# Side-chain swaps in a nanobody against a sulfur carrier protein

The target is the molybdopterin synthase sulfur carrier subunit from a Thermanaeromonas species.

Target sequence: MEVKVSTILDLAQFLGTSELTVSVPAKATVMNVLEAVRELTGRDVREKIIAPETGDLKSFIRVFVEGRDVRFLQGLATPVNPGDTVLILPPAAGG

Starting nanobody, numbered sequentially along its chain: QVQLQESGGGLVQAGGSLRLSCAASGNVSSIHIVGWYRQAPGKEREFVAAILRNGLPVYADSVKGRFTISRDNAKNTVYLQMNSLKPEDTAVYYCASDTSGYWGQGTQVTVSS

Structure prediction before any mutation:
């Protein structure tokens, strides 16, 4: 199934684009989408947004699935559906 | 290069409404996402809302259900409709895009009780 990924600021610069479409398995989660972004682009966005000590999103990162904040869902394990948009927002300023 | 200009702030009573505008100029065809951020005195700038080129909006939990972000592609302008305003919404509001590299002066919103 296909899922759109959108981002801004330094993450868009890191990926070389602010939008892309990835293919993921049935029953995919946000984590599977991030894995597919690495497979498609060779750029591992997980290095920028996941805290290595916990395996969870860094507190200043926002991830939305179809406009819903995953912090109030299942985090990186939040399911995605065909045609969903996953939006990743980095911190507001570079600091 | 993209230039963004905020406008539409003002003084309003609690429960009132305001509409902010973020007008884009320059290489506007390169913009995929526009977002609103706000900064109250003594606090860090925080995310408020963003809208993608395809019209998909996202909101901070503190404003969801009260604020609506929209875009007018013909005017290259993104709007933030703020309803049911609360004193804690008092801040300078800034817009940003995926292609902008700086923060403007913003537009002041003051909500009195």
């Amino acid at each position: 199934m296909e899922v759109k990924v959108s981002t801004i600021l330094d993450l868009a610069q890191f990926l070389g684009t602010s939008e892309l479409t990835v293919s993921v398995p049935a029953k995919a989660t946000v984590m599977n989408v991030l894995e597919a972004v690495r497979e498609l682009t060779g750029r591992d966005v997980r290095e920028k947004i996941i805290a290595p000590e916990t395996g969870d999103l860094k507190s200043f990162i926002r991830v939305f699935v179809e406009g819903r904040d995953v912090r109030f869902l299942q985090g990186l394990a939040t399911p995605v559906n065909p045609g969903d948009t996953v939006l990743i927002l980095p911190p507001a300023a570079g600091g | 290069q993209v230039q963004l200009q905020e406008s539409g702030g003002g003084l309003v009573q609690a429960g009132g409404s305001l509409r902010l505008s973020c007008a884009a100029s320059g290489n506007v065809s390169s913009i995929h996402i526009v977002g609103w951020y706000r900064q109250a005195p003594g606090k860090e700038r925080e995310f408020v809302a963003a809208i993608l080129r395809n019209g998909l909006p996202v909101y901070a939990d503190s404003v969801k259900g009260r604020f609506t972000i929209s875009r007018d592609n013909a005017k290259n302008t993104v709007y933030l409709q703020m309803n049911s305003l609360k004193p804690e919404d008092t801040a300078v509001y800034y817009c940003a895009s995926d292609t902008s590299g700086y923060w403007g002066q913003g537009t002041q919103v003051t909500v009195s009780s």

All structures and effects on binding here are computed predictions, untested by experiment.

## Leu52→Asn

The binder's Leu52, in CDR2, rests against target Leu87. Could swapping it for asparagine cost the binder some grip?

Yes, the predicted grip loosens, and the starting design remains the incumbent. The variant has no reliable modelled placement, but a polar amide is plausibly a poor partner for a leucine.

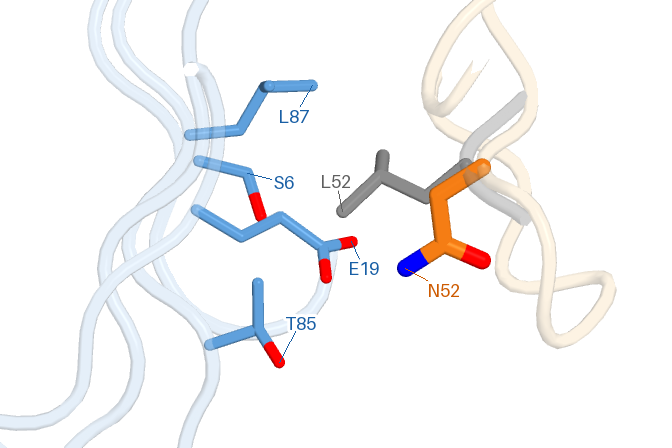
Leu52→Asn, with the old side chain gray, the new one orange, and target Ser6, Glu19, Thr85 and Leu87 blue. Only one of the repeated predictions is pictured each time, with dashes for its possible hydrogen bonds; the description keeps to bonds found in a majority of the models.

## Leu52→Tyr and Val58→Phe

Binder Val58 shares target Leu87 with Leu52 and also meets target Phe64. Do aromatic rings at both positions improve recognition?

No, predicted recognition worsens, so the incumbent stays. The new contacts are uncertain. This hydrophobic patch may lack room for two rings, though either swap could be responsible.

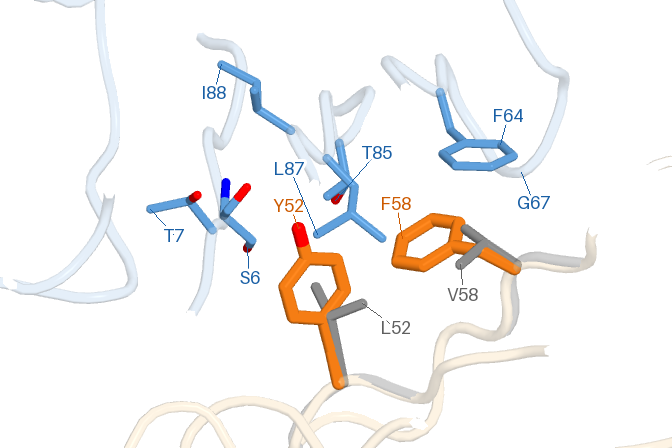
Leu52→Tyr and Val58→Phe laid onto the incumbent's pose, near target Phe64, Thr85 and Leu87.

## Pro57→Ser and Val58→Leu

Binder Pro57 makes no lasting target contact, while Val58 lies against target Phe64 and Leu87. Gain, loss or no change from serine and leucine here?

A predicted loss, and neither is kept. No dependable arrangement emerges. Leucine preserves the hydrophobic character, so its extra length, or the loss of proline's backbone restraint, may be the trouble.

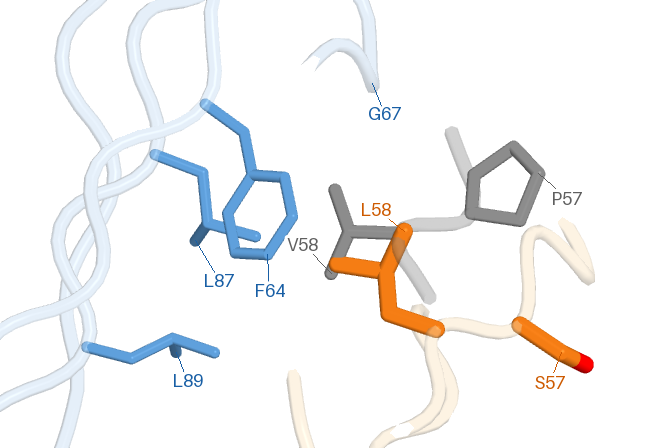
Pro57→Ser and Val58→Leu, with target Phe64, Gly67, Leu87 and Leu89.

## Pro57→Ser and Val58→Trp

The same serine swap now comes with tryptophan in place of the valine facing target Phe64 and Leu87. Before this pair goes on an order sheet, does it hurt binding?

Yes, binding is expected to suffer, and the incumbent holds. How the variant sits on the target is unclear. Crowding at position 58 would fit all three larger replacements, but each comes with a second swap.

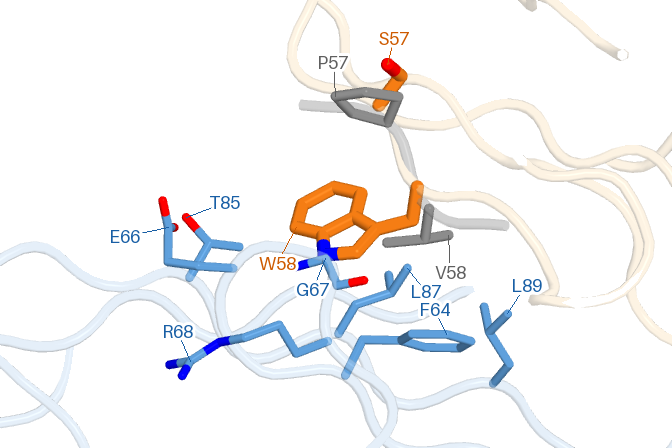
Pro57→Ser and Val58→Trp, with target residues including Phe64, Arg68 and Leu87.

## Ile33→Met and Ser97→Leu

In the binder's CDR1, Ile33 lies along target Ser6, Thr7 and Ile8; in CDR3, Ser97 grazes target Leu9. What's the likely effect of methionine and leucine there?

Likely a loss in predicted binding, so both are dropped. The complex is too uncertain to read, though longer side chains might push this target loop away.

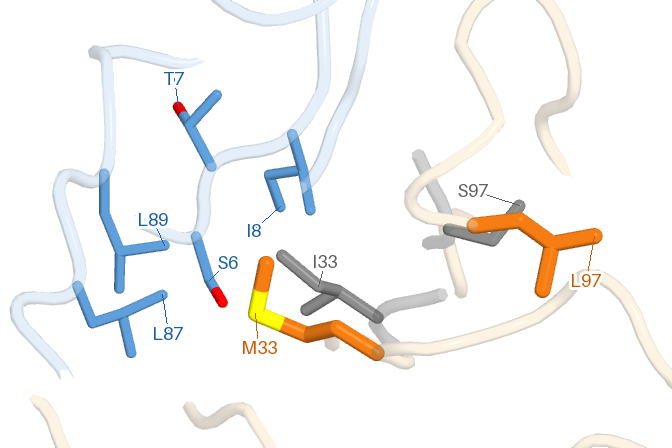
Ile33→Met and Ser97→Leu, with target Ser6, Thr7, Ile8, Leu87 and Leu89.

## Leu56→Asn

Binder Leu56 only brushes target Glu66 and Gly67. Could asparagine here weaken the binder's hold?

Yes, the modelled hold weakens, and leucine stays. Such light contacts do not explain the loss, and the variant offers no trustworthy structure to inspect.

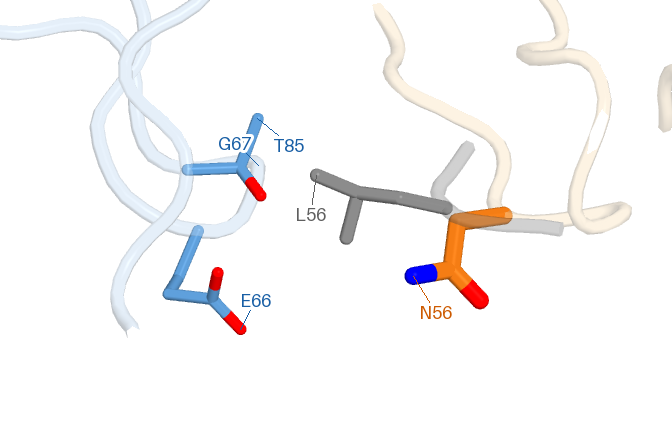
Leu56→Asn beside target Glu66, Gly67 and Thr85.

## Ile33→Val and Asp98→Val

Binder Ile33 covers target Ser6 through Ile8, while Asp98 touches target Ile8 and hydrogen-bonds to Ser18. Do two valines improve recognition?

No, computed recognition declines, leaving the incumbent in place. Where the variant sits is unresolved. Valine is shorter than isoleucine and cannot make aspartate's side-chain hydrogen bond, and either difference could matter.

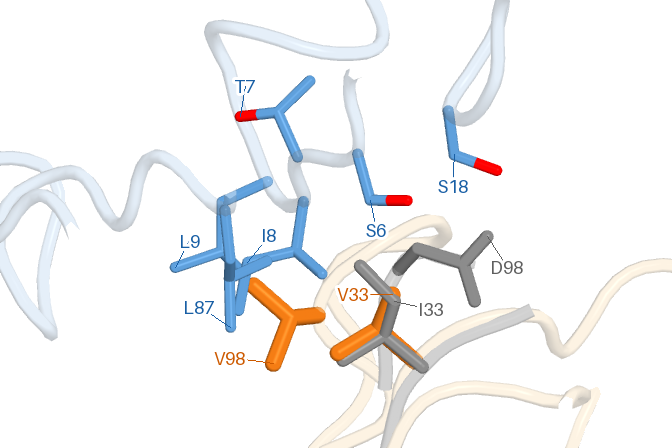
Ile33→Val and Asp98→Val laid onto the incumbent's pose, near target Ser6, Thr7, Ile8 and Ser18.

## His32→Ser and Asp98→Tyr

Binder His32 leans on target Glu19, and Asp98 meets target Ile8 and Ser18. Gain, loss or no change from serine and tyrosine?

Essentially no predicted change, so the incumbent stays. Ser32 still contacts target Glu19 and hydrogen-bonds to Ser18. Tyr98 lies against target Ala12, Thr17 and Ser18, hydrogen-bonds to the Gly16 backbone and pairs backbone to backbone with Leu9.

Elsewhere, binder Ser97 also bonds to that leucine's backbone, Leu52 reaches target Thr85, and Arg53 forms a salt bridge with target Glu19. A richer set of contacts need not mean stronger predicted binding.

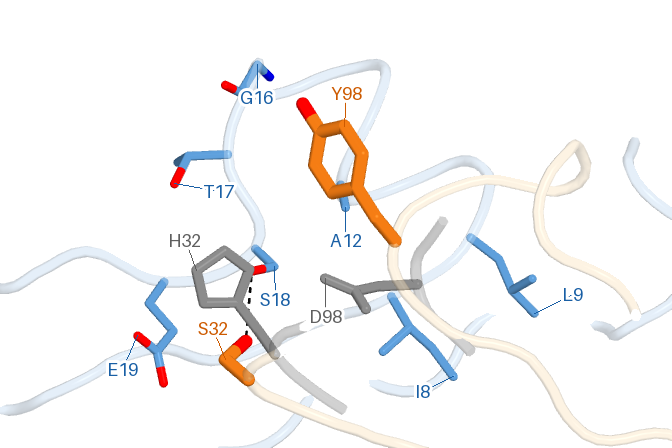
His32→Ser and Asp98→Tyr, with target Leu9, Ala12 and Gly16 through Glu19.

## Leu52→Gln and Leu56→Phe

Binder Leu52 contacts target Leu87, and Leu56 skims target Glu66 and Gly67. Would glutamine and phenylalanine in their places hurt binding?

Yes, predicted binding suffers, and both leucines remain. No clear binding geometry emerges. As with asparagine, an amide at position 52 may suit the target's Leu87 poorly, though the new ring could also contribute.

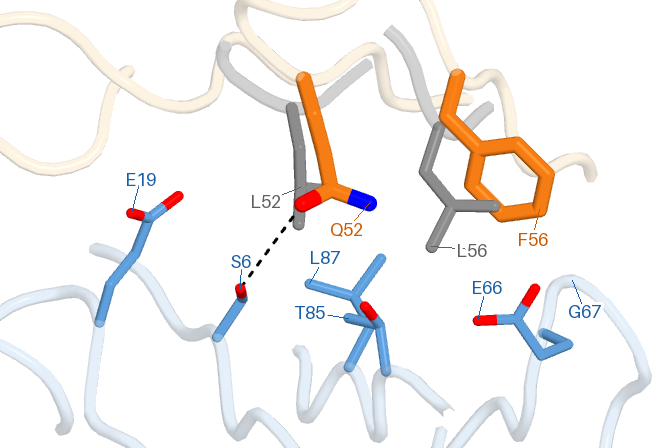
Leu52→Gln and Leu56→Phe, with target residues including Glu66, Gly67 and Leu87.

## Tyr59→Trp and Ala96→Met

Binder Tyr59 lightly touches target Phe64, and Ala96 has no steady partner. What's the likely effect of enlarging them to tryptophan and methionine?

A gain in binding is expected, and this variant becomes the incumbent. Trp59 still only grazes target Phe64, whereas Met96 now settles against target Leu9. A flexible, nonpolar chain reaching a leucine is a plausible explanation, although the pairing leaves the credit unassigned.

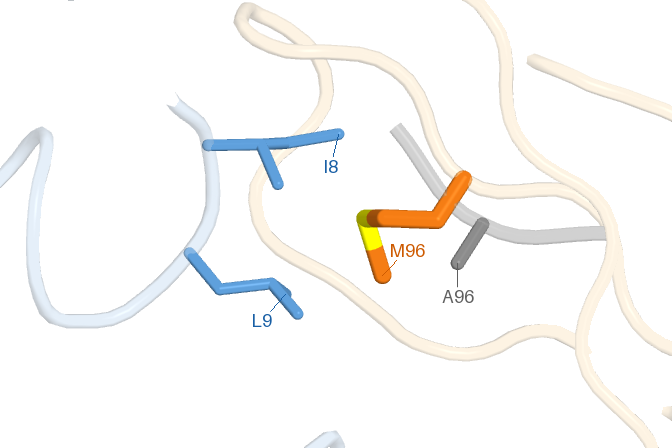
Ala96→Met beside target Ile8 and Leu9.

## Ser97→Thr

In the new incumbent, binder Ser97 makes glancing contact with target Ile8. Could threonine cost some grip?

Yes, the predicted grip loosens sharply, so serine stays. The variant cannot be placed with confidence. Threonine adds just a methyl group, which suggests that this position has little spare room or a backbone shape that tolerates branching poorly.

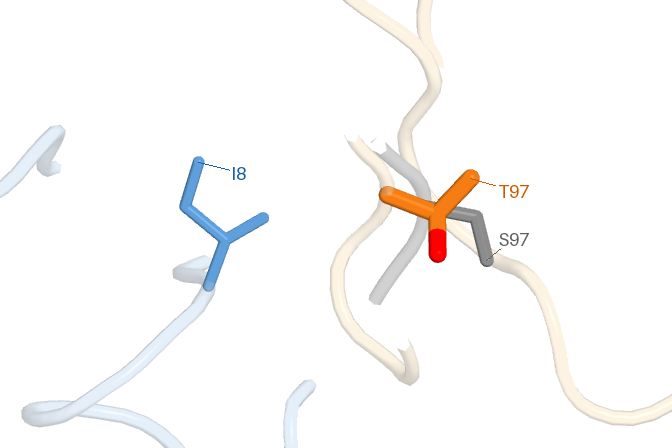
Ser97→Thr beside target Ile8.

## His32→Arg

Binder His32 sits against the acidic Glu19 of the target. Does arginine confer better recognition?

Yes, predicted recognition improves, and Arg32 joins the incumbent. It keeps the packing against target Glu19, adds a salt bridge to it and hydrogen-bonds to target Ser18. Binder Phe47 also gains contact with target Arg62. Arginine's long, positively charged side chain probably helps by engaging the carboxylate and the neighboring serine together.

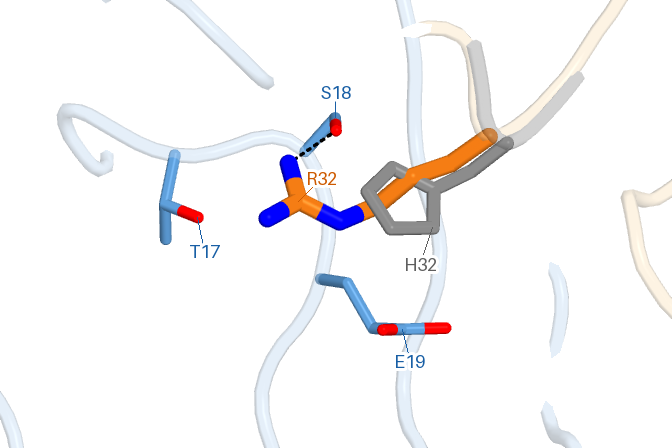
His32→Arg beside target Thr17, Ser18 and Glu19.

## Arg32→Gly and Asp98→Ile

Binder Arg32 and Asp98 both hydrogen-bond to target Ser18, and the arginine also pairs with target Glu19. Gain, loss or no change from glycine and isoleucine?

A large predicted loss, and the incumbent stands. The variant's contacts cannot be established, but neither replacement has a polar side chain, so loss of this bonding network is a likely cause.

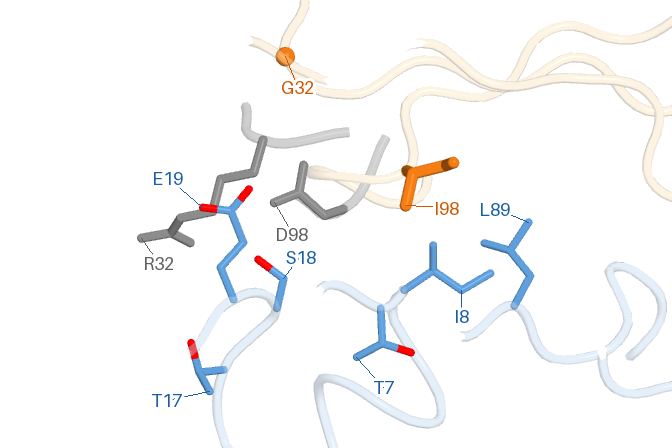
Arg32→Gly and Asp98→Ile, with target residues including Ile8, Ser18 and Glu19.

## Pro57→Leu and Trp59→Tyr

Binder Pro57 just reaches target Gly67, and Trp59 just reaches target Phe64. Before ordering leucine at 57 with the original tyrosine at 59, should we expect binding to suffer?

No, predicted binding improves greatly, and both swaps enter the incumbent. Their own contacts remain as faint as before. Nearby, binder Asn54 gains a hydrogen bond to target Thr85, and binder Leu56 trades target Gly67 for Thr85. Binder Phe47 loses its contact with target Arg62.

Removing proline may let CDR2 settle differently, but that effect cannot be separated from the return of tyrosine.

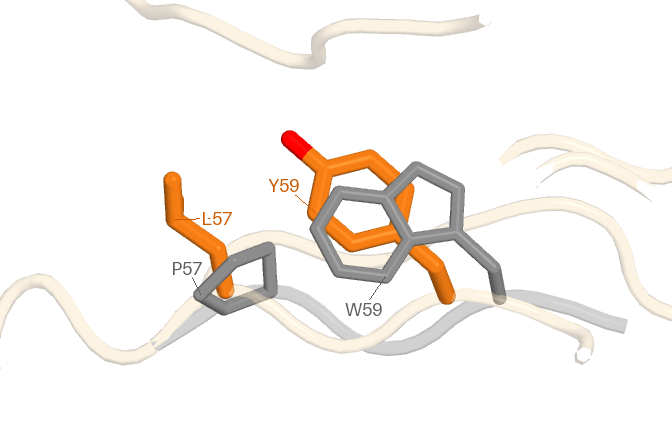
Pro57→Leu and Trp59→Tyr, with no target residue close enough to be drawn.

## Arg32→Lys and Met96→Ala

Binder Arg32 bonds to target Ser18 and Glu19, while Met96 rests on target Leu9. What's the likely effect of lysine and alanine?

A loss in binding is expected, so neither is carried forward. Lys32 touches target Glu19 without the salt bridge or the bond to Ser18, and Ala96 scarcely reaches target Ile8 and Leu9. Positive charge alone apparently does not reproduce arginine's contacts, though the lost methionine packing may matter too.

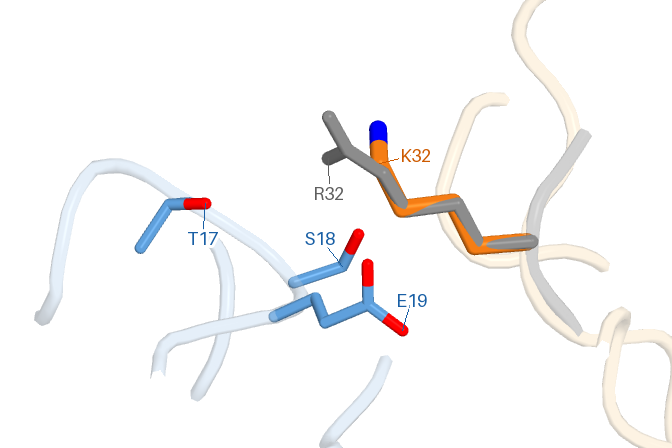
Arg32→Lys beside target Thr17, Ser18 and Glu19.

## Arg32→Asn and Met96→Ala

Here asparagine replaces the arginine holding target Ser18 and Glu19, and alanine again replaces the methionine on target Leu9. Could this loosen the grip?

Yes, the computed grip slackens, and the incumbent stays. Asn32 hydrogen-bonds to target Ser6 and touches Glu19, Ala96 only brushes target Ile8 and Leu9, and binder Glu44 picks up target Phe60. These additions seem insufficient to replace the lost bonds and packing.

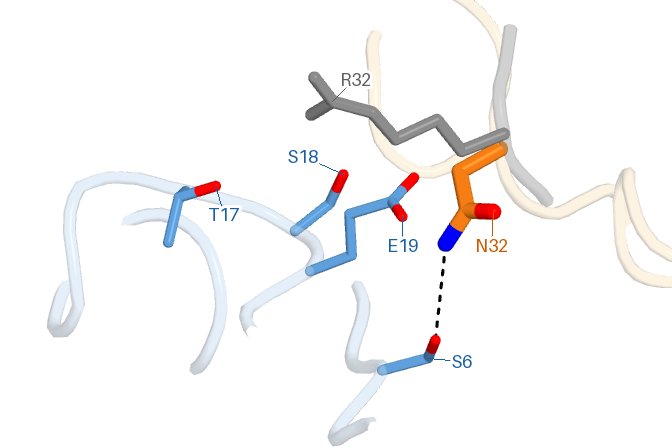
Arg32→Asn beside target Ser6, Thr17, Ser18 and Glu19.

## Arg32→Tyr

This swap changes only binder Arg32, the partner of target Ser18 and Glu19. Does tyrosine improve recognition?

No, predicted recognition is far worse, and arginine is retained. No convincing complex emerges. A rigid, neutral ring cannot form the salt bridge and may also fit poorly here.

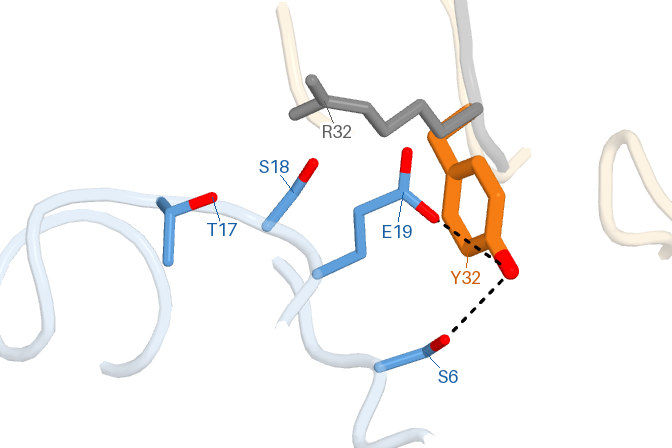
Arg32→Tyr beside target Ser6, Thr17, Ser18 and Glu19.

## Leu52→Pro and Ser97→Ile

Binder Leu52 now only skims target Ser6, Thr85 and Leu87, and Ser97 grazes target Ile8. Gain, loss or no change from proline and isoleucine?

A large predicted loss, so both are discarded. The binding geometry is uncertain. Proline could distort CDR2, while isoleucine branches close to the backbone, as the unfavorable threonine does.

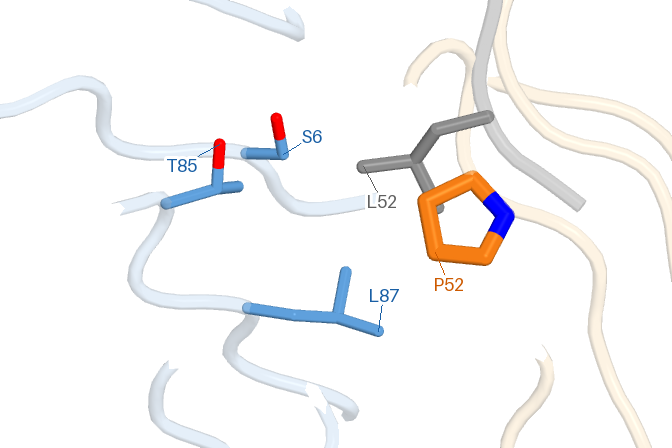
Leu52→Pro beside target Ser6, Thr85 and Leu87.

## The final design and what the target favors

The best design carries His32→Arg, Pro57→Leu and Ala96→Met, with position 59 back to tyrosine. It is predicted to bind far better than the start, and its interface is confidently modelled.

Final sequence: QVQLQESGGGLVQAGGSLRLSCAASGNVSSIRIVGWYRQAPGKEREFVAAILRNGLLVYADSVKGRFTISRDNAKNTVYLQMNSLKPEDTAVYYCMSDTSGYWGQGTQVTVSS

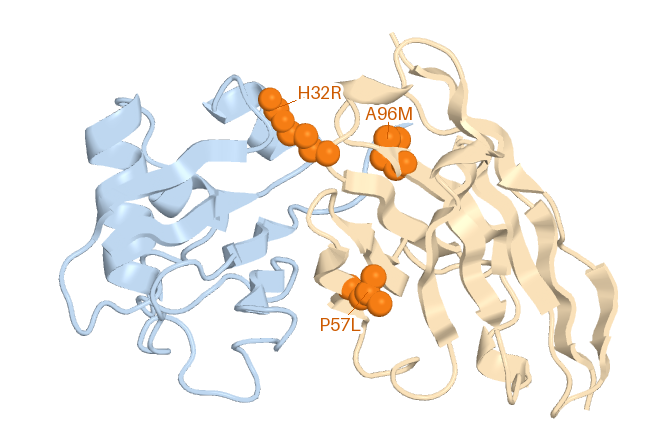
The final complex, with the target pale blue, the binder pale orange and the side chains that differ from the start as orange spheres.

At target Ser18 and Glu19, the predictions favor polar partners: binder Arg32 for its salt bridge and hydrogen bond, and Asp98 bonding to the same serine. Arginine has the clearest support, because it is tested alone. Ser32 with Tyr98 merely matches the starting pair.

Along target Ser6 through Leu9, they favor nonpolar side chains, with binder Ile33 on the first three residues and Met96 and Trp103 on the leucine. Methionine's benefit is inferred only from paired swaps.

On the hydrophobic patch of target Phe64, Leu87 and Leu89, the favored design keeps a compact Val58 alongside Phe47. Binder Asn54 and Leu56 engage target Thr85, perhaps helped indirectly by Leu57 with Tyr59. Binder Tyr37, Arg45 and Trp103 surround target Ala92, and Asp61 meets target Phe72, but no swap tests these framework contacts.

The predictions disfavor asparagine in place of binder Leu52 or Leu56, tyrosine at 32, and even the small step from serine to threonine at 97. With less certainty, since the swaps are paired, they also argue against enlarging Val58, replacing Ile33 or putting an aliphatic side chain at 98.